Minibinder design against a bacterial cytidine deaminase

The target is a bacterial cytidine deaminase, with the sequence: MSLRPEELIAAASAARKRAYAPYSLFPVGAALLTATGKVYTGCNIENASYGLTVCAERVAVFQAVAAGEREFLALAVVGGKDAPSFPCGACRQVLAEFASELEIFIGRPGGPWIRRTLKELLPDTFIMK

The starting minibinder has the sequence: NPSGVSLAAMLRDALLNEADSPGMIQELADLYKEVKARPDADTPATKEEFHRRIQEIIERYSQ

The two are predicted to dock like this:
Amino acid sequence: MSLRPEELIAAASAARKRAYAPYSLFPVGAALLTATGKVYTGCNIENASYGLTVCAERVAVFQAVAAGEREFLALAVVGGKDAPSFPCGACRQVLAEFASELEIFIGRPGGPWIRRTLKELLPDTFIMK
Amino acid sequence: NPSGVSLAAMLRDALLNEADSPGMIQELADLYKEVKARPDADTPATKEEFHRRIQEIIERYSQ
């Protein structure tokens, strides 16, 4: 098994298939690489009260933190077919709590992927570091 | 190694681009944990040592 960007994206794609997204019909998967060399996955979990919805990225973060992880290196996110699915502002802020140099690979089902850093995606958000 | 590159960035690059087995992944992660815990972790000398030891791991797994 390797941790190449393509493999991290593949893990996110697999996680996307388990999403509970009956309200948006927009499943998203995420795969988070930590400094211990482990990968944690997540998928969005929607709720009829949409404020209670948890995004794929946060599910992956919660699992990693609950397992004792504190330092994140890379994240893959796979969502819609028509456009790249960037992490939302709330997810970006949650990720920023644990990583200042996170690389983010944003993929589409069966399509190409692009690379961004968390810093590139957070120019207007609060950063304590 | 360039002075602007962090230990975390070196680990990330090795894991994403060079690591191809669970054993190699674990060795790189363990090395990072060791080096990061040092009081001189952020010095150029420690960064150069980390880079060298990453290359040694890569070479051993390529044999």

Every structure and outcome here is a computed prediction, and no binding has been measured.

Step 1 makes two loop mutations in the starting binder, S6→H and S21→F. S6 hydrogen-bonds to target E101, and S21 only grazes target M1. The variant underperforms severely in silico, so the starting design remains the current lead. No reliable bound structure emerges. Histidine may fit poorly where the small serine meets E101, or phenylalanine may crowd the target's N-terminus, but the two effects cannot be separated.

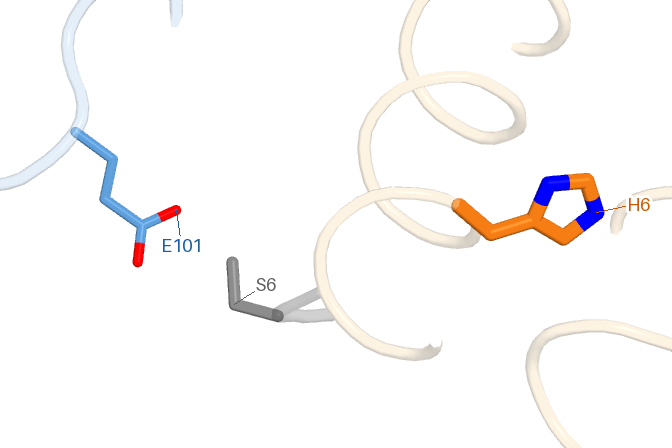
S6→H overlaid on the earlier pose near target E101, with the old side chain gray, the new one orange and target residues blue. In every panel, a dashed line is a polar contact in that particular model; some don't hold up in repeat predictions, and the text doesn't count them.

Step 2 pairs L15→G in the binder's first helix with A29→V in its second. L15 rests against target L3 and L33, and A29 against target T36. The pair is predicted to impair binding greatly and is dropped. The binder can no longer be placed with confidence. Glycine removes a hydrophobic side chain and tends to destabilize helices, while branched valine may be too wide for the space beside T36.

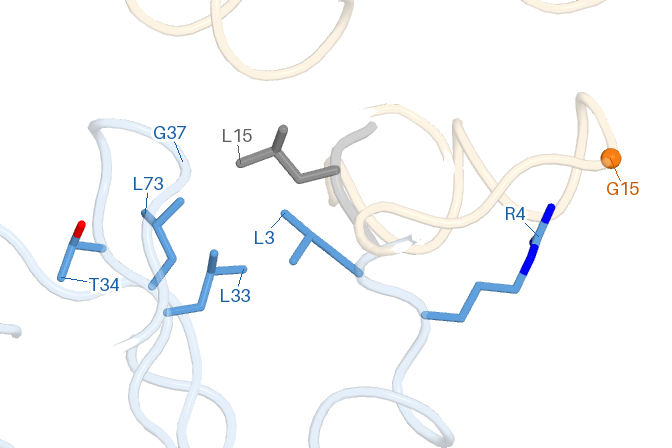
L15→G overlaid on the earlier pose, among target L3, L33, G37 and L73.

Step 3 tries L11→V in the first helix and Q26→Y in the second. L11 lies against target A35 and L73, whereas Q26 has no lasting target contact. In silico, this variant underperforms the current lead by a wide margin and is set aside. Its position on the target is uncertain. The shorter valine plausibly fails to reach the nonpolar patch that leucine covers, although the tyrosine could also contribute.

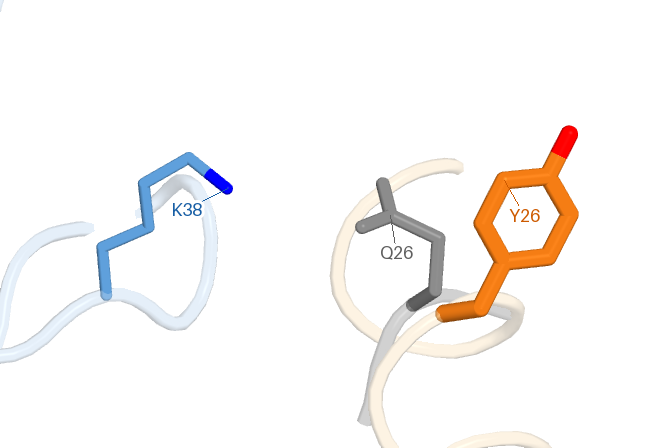
Q26→Y overlaid on the earlier pose, beside target K38.

Step 4 makes a single mutation, D42→N, at a binder loop position with no persistent contact with the target. The variant outperforms the starting design in silico and becomes the current lead. N42 has no persistent target contact either. The mutation removes a negative charge while keeping nearly the same shape, but the contacts do not explain the gain.

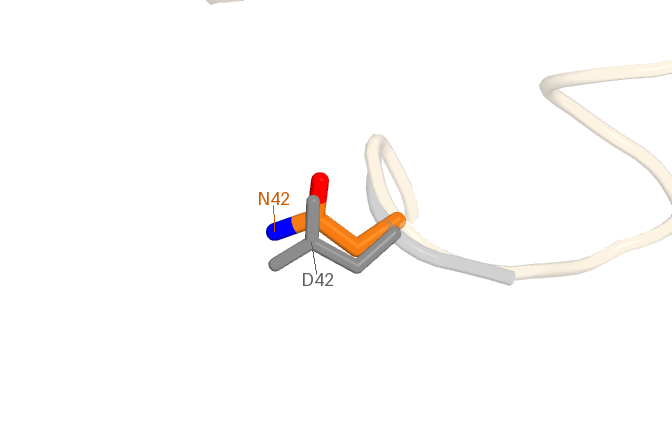
D42→N, with no target residue near enough to be drawn.

Step 5 combines R12→G in the first helix with P22→I in the second. R12 lies across target L73 and E103, forms a salt bridge with E103 and hydrogen-bonds to the backbone of target E101. P22 merely brushes target M1. A large impairment of binding is predicted, and neither mutation is kept. No dependable pose is found. Losing the arginine's charge pairing and packing is the likeliest cause, though the proline replacement is not tested separately.

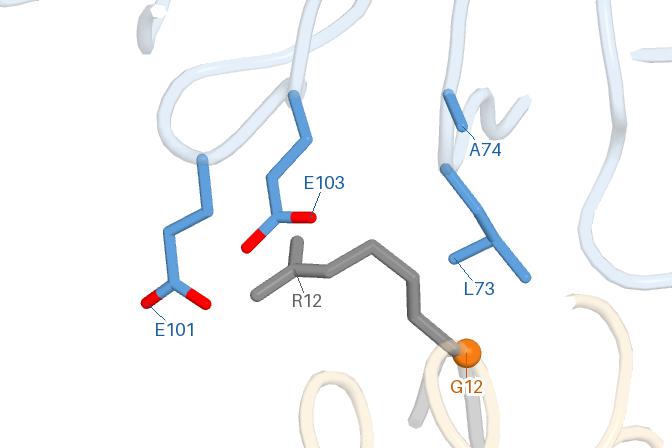
R12→G overlaid on the earlier pose, with target L73, A74, E101 and E103.

Step 6 introduces A8→Y in the first helix and I25→V in the second. A8 lightly touches target E71 and L73, and I25 sits against target L3 and G37. The variant underperforms in silico, so the current lead stands. Y8 packs against target F72, L73 and E101 and hydrogen-bonds to the F72 backbone, while V25 keeps the isoleucine's partners. Elsewhere, binder K36 meets target E71, and binder S6 loses its hydrogen bond to E101. That loss, or looser packing by valine, may outweigh the added contacts.

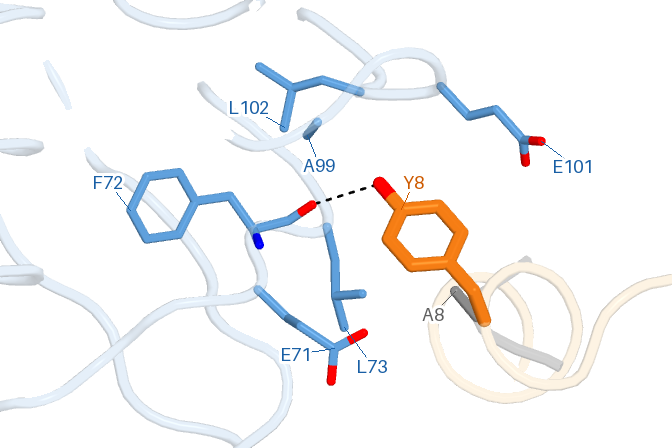
A8→Y among target E71, F72, L73 and E101.

Step 7 tests L15→A alone, at the first-helix position that contacts target L3 and L33. This mutation is predicted to impair binding severely and is discarded. The variant has no trustworthy bound arrangement. Because alanine suits a helix well, the result points to a need for a sizable side chain on this hydrophobic surface. The same need could account for step 2.

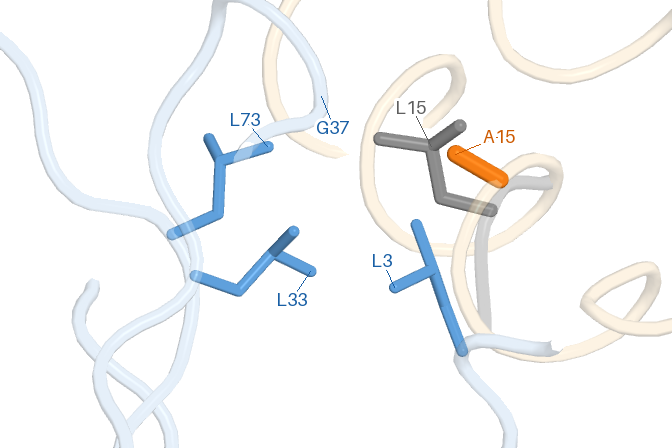
L15→A overlaid on the earlier pose, facing target L3, L33, G37 and L73.

Step 8 makes E18→Y in the first helix and G23→E in the second. Neither original residue contacts the target consistently. Together the mutations are predicted to improve binding, and both join N42 in the current lead. Y18 just grazes target R4, and E23 has no steady partner, so the contacts explain little. Replacing glycine may stabilize the second helix, but neither mutation can be credited on its own.

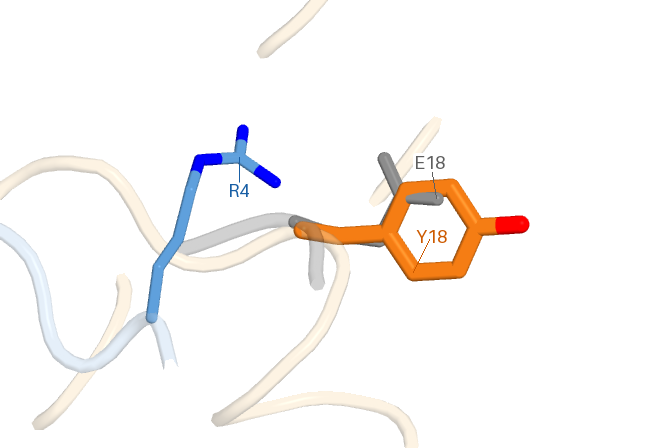
E18→Y beside target R4.

Step 9 brings together D20→A in the loop between those helices and I25→L in the second helix. In the current lead, D20 forms a salt bridge with target R4, and I25 contacts target L3 and G37. The variant underperforms badly in silico and is not retained. A20 only skims target M1 and S2, and L25 keeps L3 but loses G37. Binder L15 also leaves L3, and binder S21 loses its backbone hydrogen bond with M1. The two mutations together seem to loosen the hold on the target's N-terminal segment.

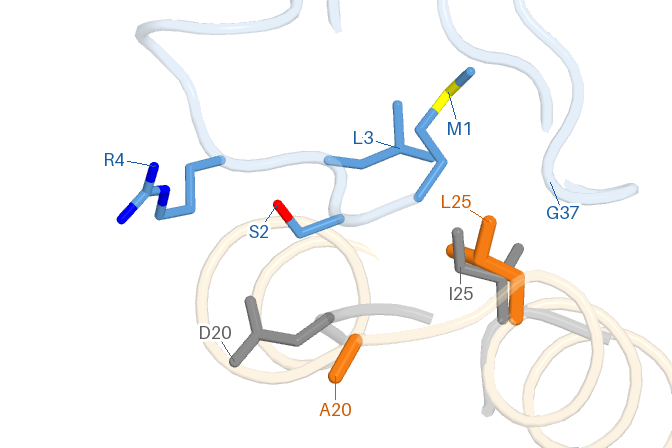
I25→L and D20→A, with target M1, S2, L3, R4 and G37.

Step 10 changes only the second helix, with I25→Y at the contact with target L3 and G37. The prediction is a severe impairment of binding, and isoleucine stays. No convincing complex is obtained. The space between these target residues is probably too tight for an aromatic ring.

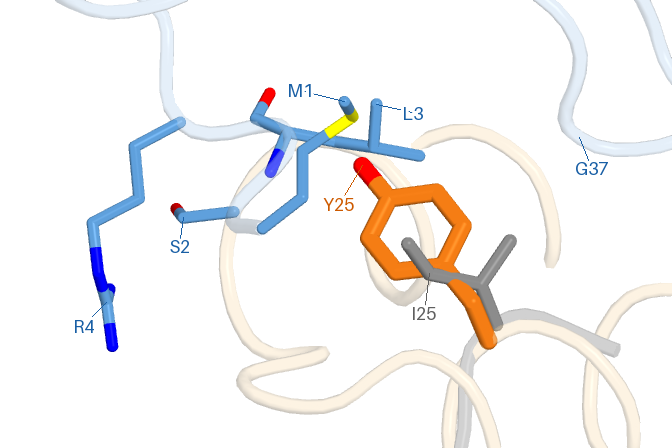
I25→Y overlaid on the earlier pose, near target M1, L3 and G37.

Step 11 makes A8→S in the first helix, where alanine brushes target E71 and L73. The variant performs about as well as the current lead in silico and is not adopted. S8 lightly touches target L73 and E101, binder K36 gains contact with E71, and the backbone hydrogen bond between binder S21 and target M1 disappears. This peripheral position appears to accept either small side chain.

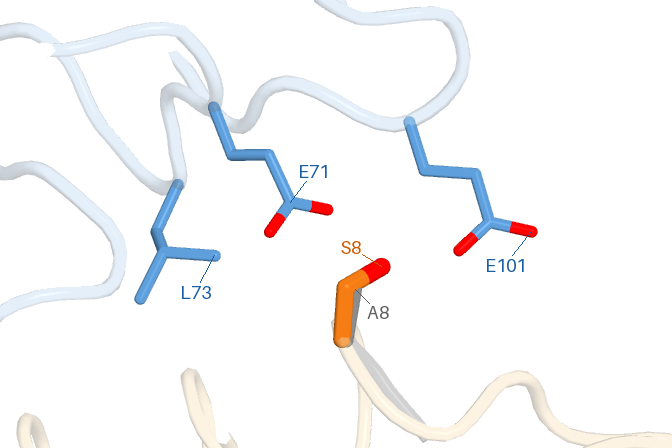
A8→S beside target E71, L73 and E101.

Step 12 couples L11→K in the first helix with D20→L in the following loop. L11 covers target A35 and L73, and D20 pairs with target R4. The combination greatly underperforms in silico, leaving the current lead unchanged. Its binding mode is unresolved. Either mutation could be responsible, since lysine brings a charge to a nonpolar patch and leucine cannot form the salt bridge.

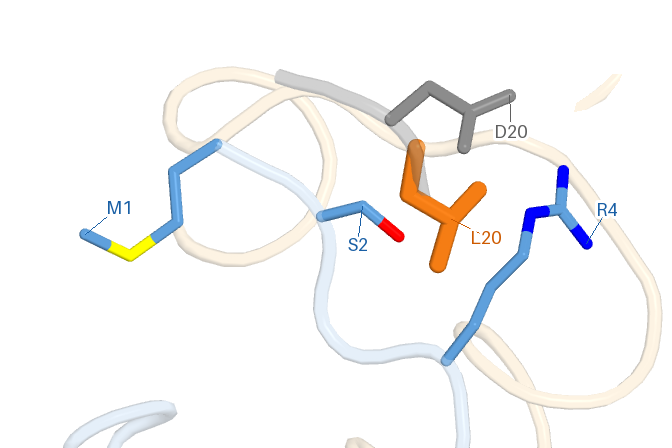
D20→L overlaid on the earlier pose, near target M1, S2 and R4.

Step 13 tries L16→F in the first helix. In the current lead, L16 contacts A74 and F105 on the target's strands. The mutation is predicted to impair binding and is left behind. F16 keeps those partners, reaches target L3, R4, P5 and L33, and makes a backbone hydrogen bond to R4. Its binder neighbor L15, however, loses contact with L33. The larger ring seems to gain its contacts at the expense of existing packing.

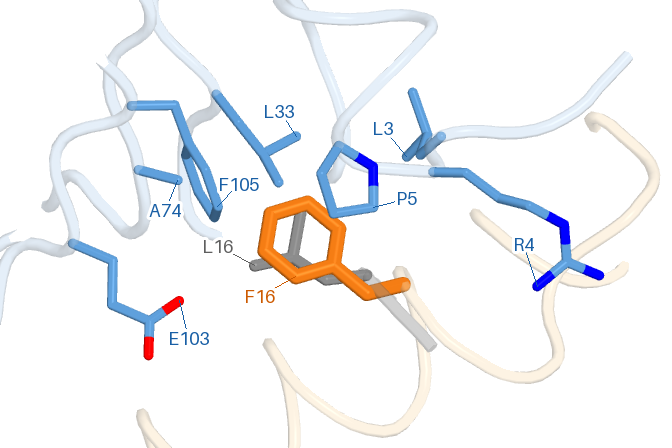
L16→F among target L3, R4, P5, L33, A74 and F105.

Step 14 joins S21→I in the loop with Y32→K in the second helix. S21 shares a backbone hydrogen bond with target M1, while Y32 rests on target A35 and E71 and hydrogen-bonds to E71. Predicted binding is heavily impaired, and both mutations are dropped. The variant cannot be positioned reliably. Lysine could in principle pair with E71, but it may be a poor substitute for the ring's packing, and isoleucine may also distort the loop.

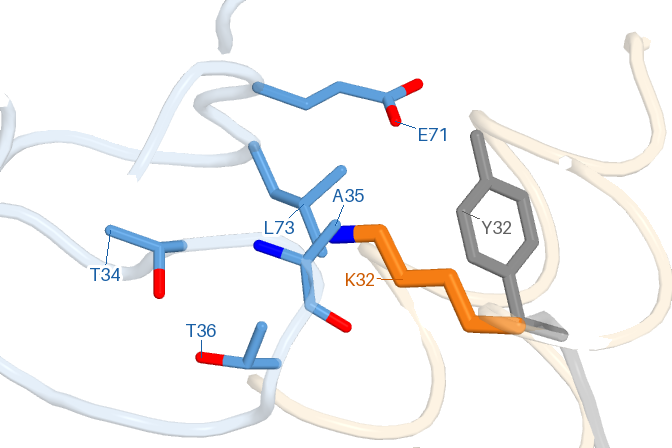
Y32→K overlaid on the earlier pose, with target A35, T36, E71 and L73.

Step 15 combines S6→P with L16→F. The loop residue S6 hydrogen-bonds to target E101, and L16 lies against target A74 and F105. The current lead is kept, as the variant underperforms it in silico. P6 touches E101 without the hydrogen bond, F16 spreads over the same target residues as in step 13, and binder L15 again loses target L33. Phenylalanine alone could explain the result, so the effect of proline is unclear.

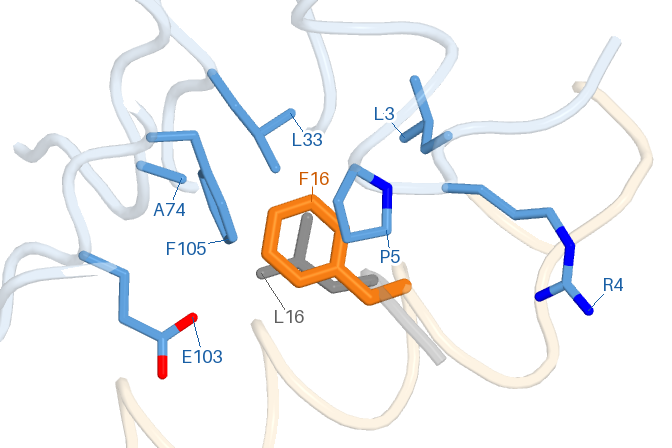
L16→F in the double mutant, with target L3, R4, P5, L33, A74 and F105.

Step 16 makes A9→Q at a first-helix position in glancing contact with target E101. The mutation is predicted to impair binding, and alanine is retained. Q9 still only grazes E101, and binder S21 loses its backbone hydrogen bond with target M1. That bond also disappears in step 11 without a clear penalty, so the contacts offer no firm explanation.

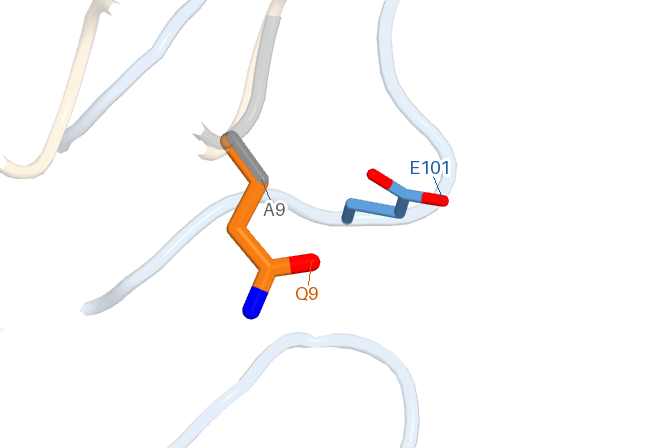
A9→Q beside target E101.

Step 17 makes two mutations in the first helix, A9→R and R12→Q. A9 skims target E101, while R12 contacts target L73, bridges to target E103 and hydrogen-bonds to the E101 backbone. In silico the variant underperforms by a large margin, and it is discarded. No well-defined complex results. An arginine one helical turn away apparently cannot stand in for R12, which suggests that placement matters beyond net charge, although R9 could be harmful in itself.

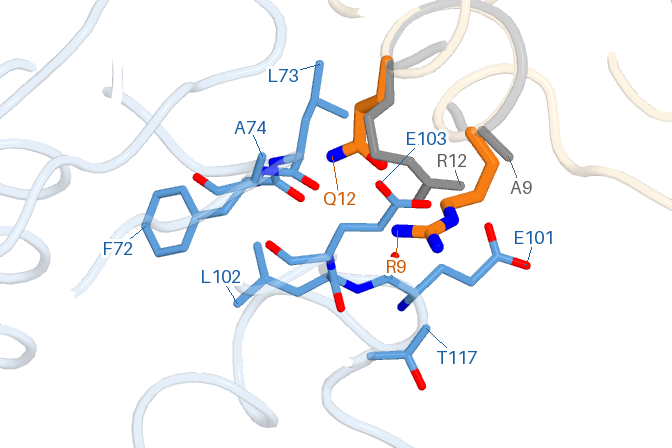
R12→Q and A9→R overlaid on the earlier pose, with target L73, E101 and E103.

Step 18 pairs A8→S with L15→Y, both in the first helix. A8 brushes target E71 and L73, and L15 rests on target L3 and L33. The variant outperforms the current lead in silico and replaces it. Y15 keeps the leucine's partners, extends to target A35, G37 and L73, and hydrogen-bonds to the backbone of A35 and G37. S8 stays peripheral, and binder L16 gains contact with target P5. Since A8→S alone makes little difference in step 11, the tyrosine probably supplies the gain, with its ring covering the hydrophobic surface and its hydroxyl meeting exposed backbone.

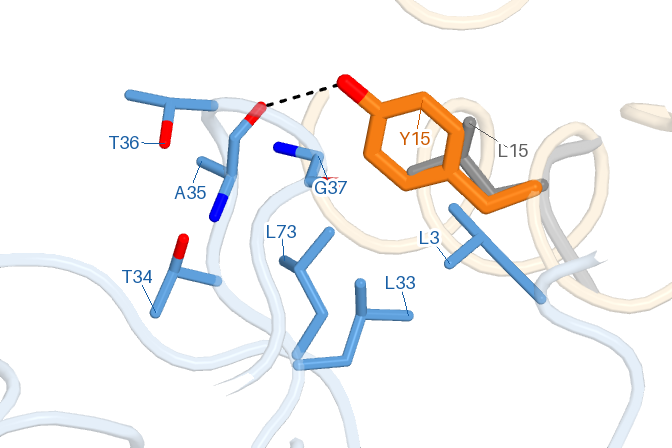
L15→Y among target L3, L33, A35, G37 and L73.

The best design overall is the one from step 18, carrying A8→S, L15→Y, E18→Y, G23→E and D42→N. It far outperforms the starting design in silico, and its interface is predicted with confidence.

Its sequence is: NPSGVSLSAMLRDAYLNYADSPEMIQELADLYKEVKARPDANTPATKEEFHRRIQEIIERYSQ

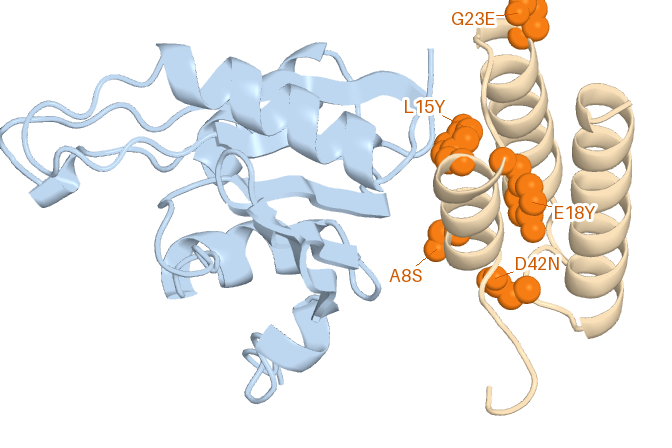
The whole final complex, with the target pale blue, the binder pale orange and side chains that differ from the start as orange spheres.

The predictions favor a binder that covers the largely nonpolar surface formed by target L3, L33, A35 and L73. The clearest evidence is at binder position 15, where alanine is much worse than leucine and tyrosine appears best, adding backbone hydrogen bonds to its packing. Nearby, aliphatic side chains are favored: L16 against target P5, A74 and F105, and I25 against target L3 and G37. Binder L11, A29 and Y32 complete the packing around target A35 and T36, though each is changed only in double mutants.

Around this core, the favored design matches the target's charged residues with polar partners. Binder R12 pairs with target E103, D20 with target R4 and K36 with target E71, while binder S6 and Y32 hydrogen-bond to target E101 and E71, respectively. Every variant that replaces R12 or D20 underperforms greatly in silico, always with a second mutation present, and K36 is untested.

The predictions argue against shrinking position 15, placing phenylalanine at 16 or tyrosine at 25, and giving up the salt bridges. Small residues are the safer choice at positions 8 and 9, and extra contacts from a bulky side chain are no assurance of better predicted binding when a neighbor's contacts are lost. N42 and the Y18 and E23 pair are worth keeping for their computed gains, even though they make little or no contact with the target.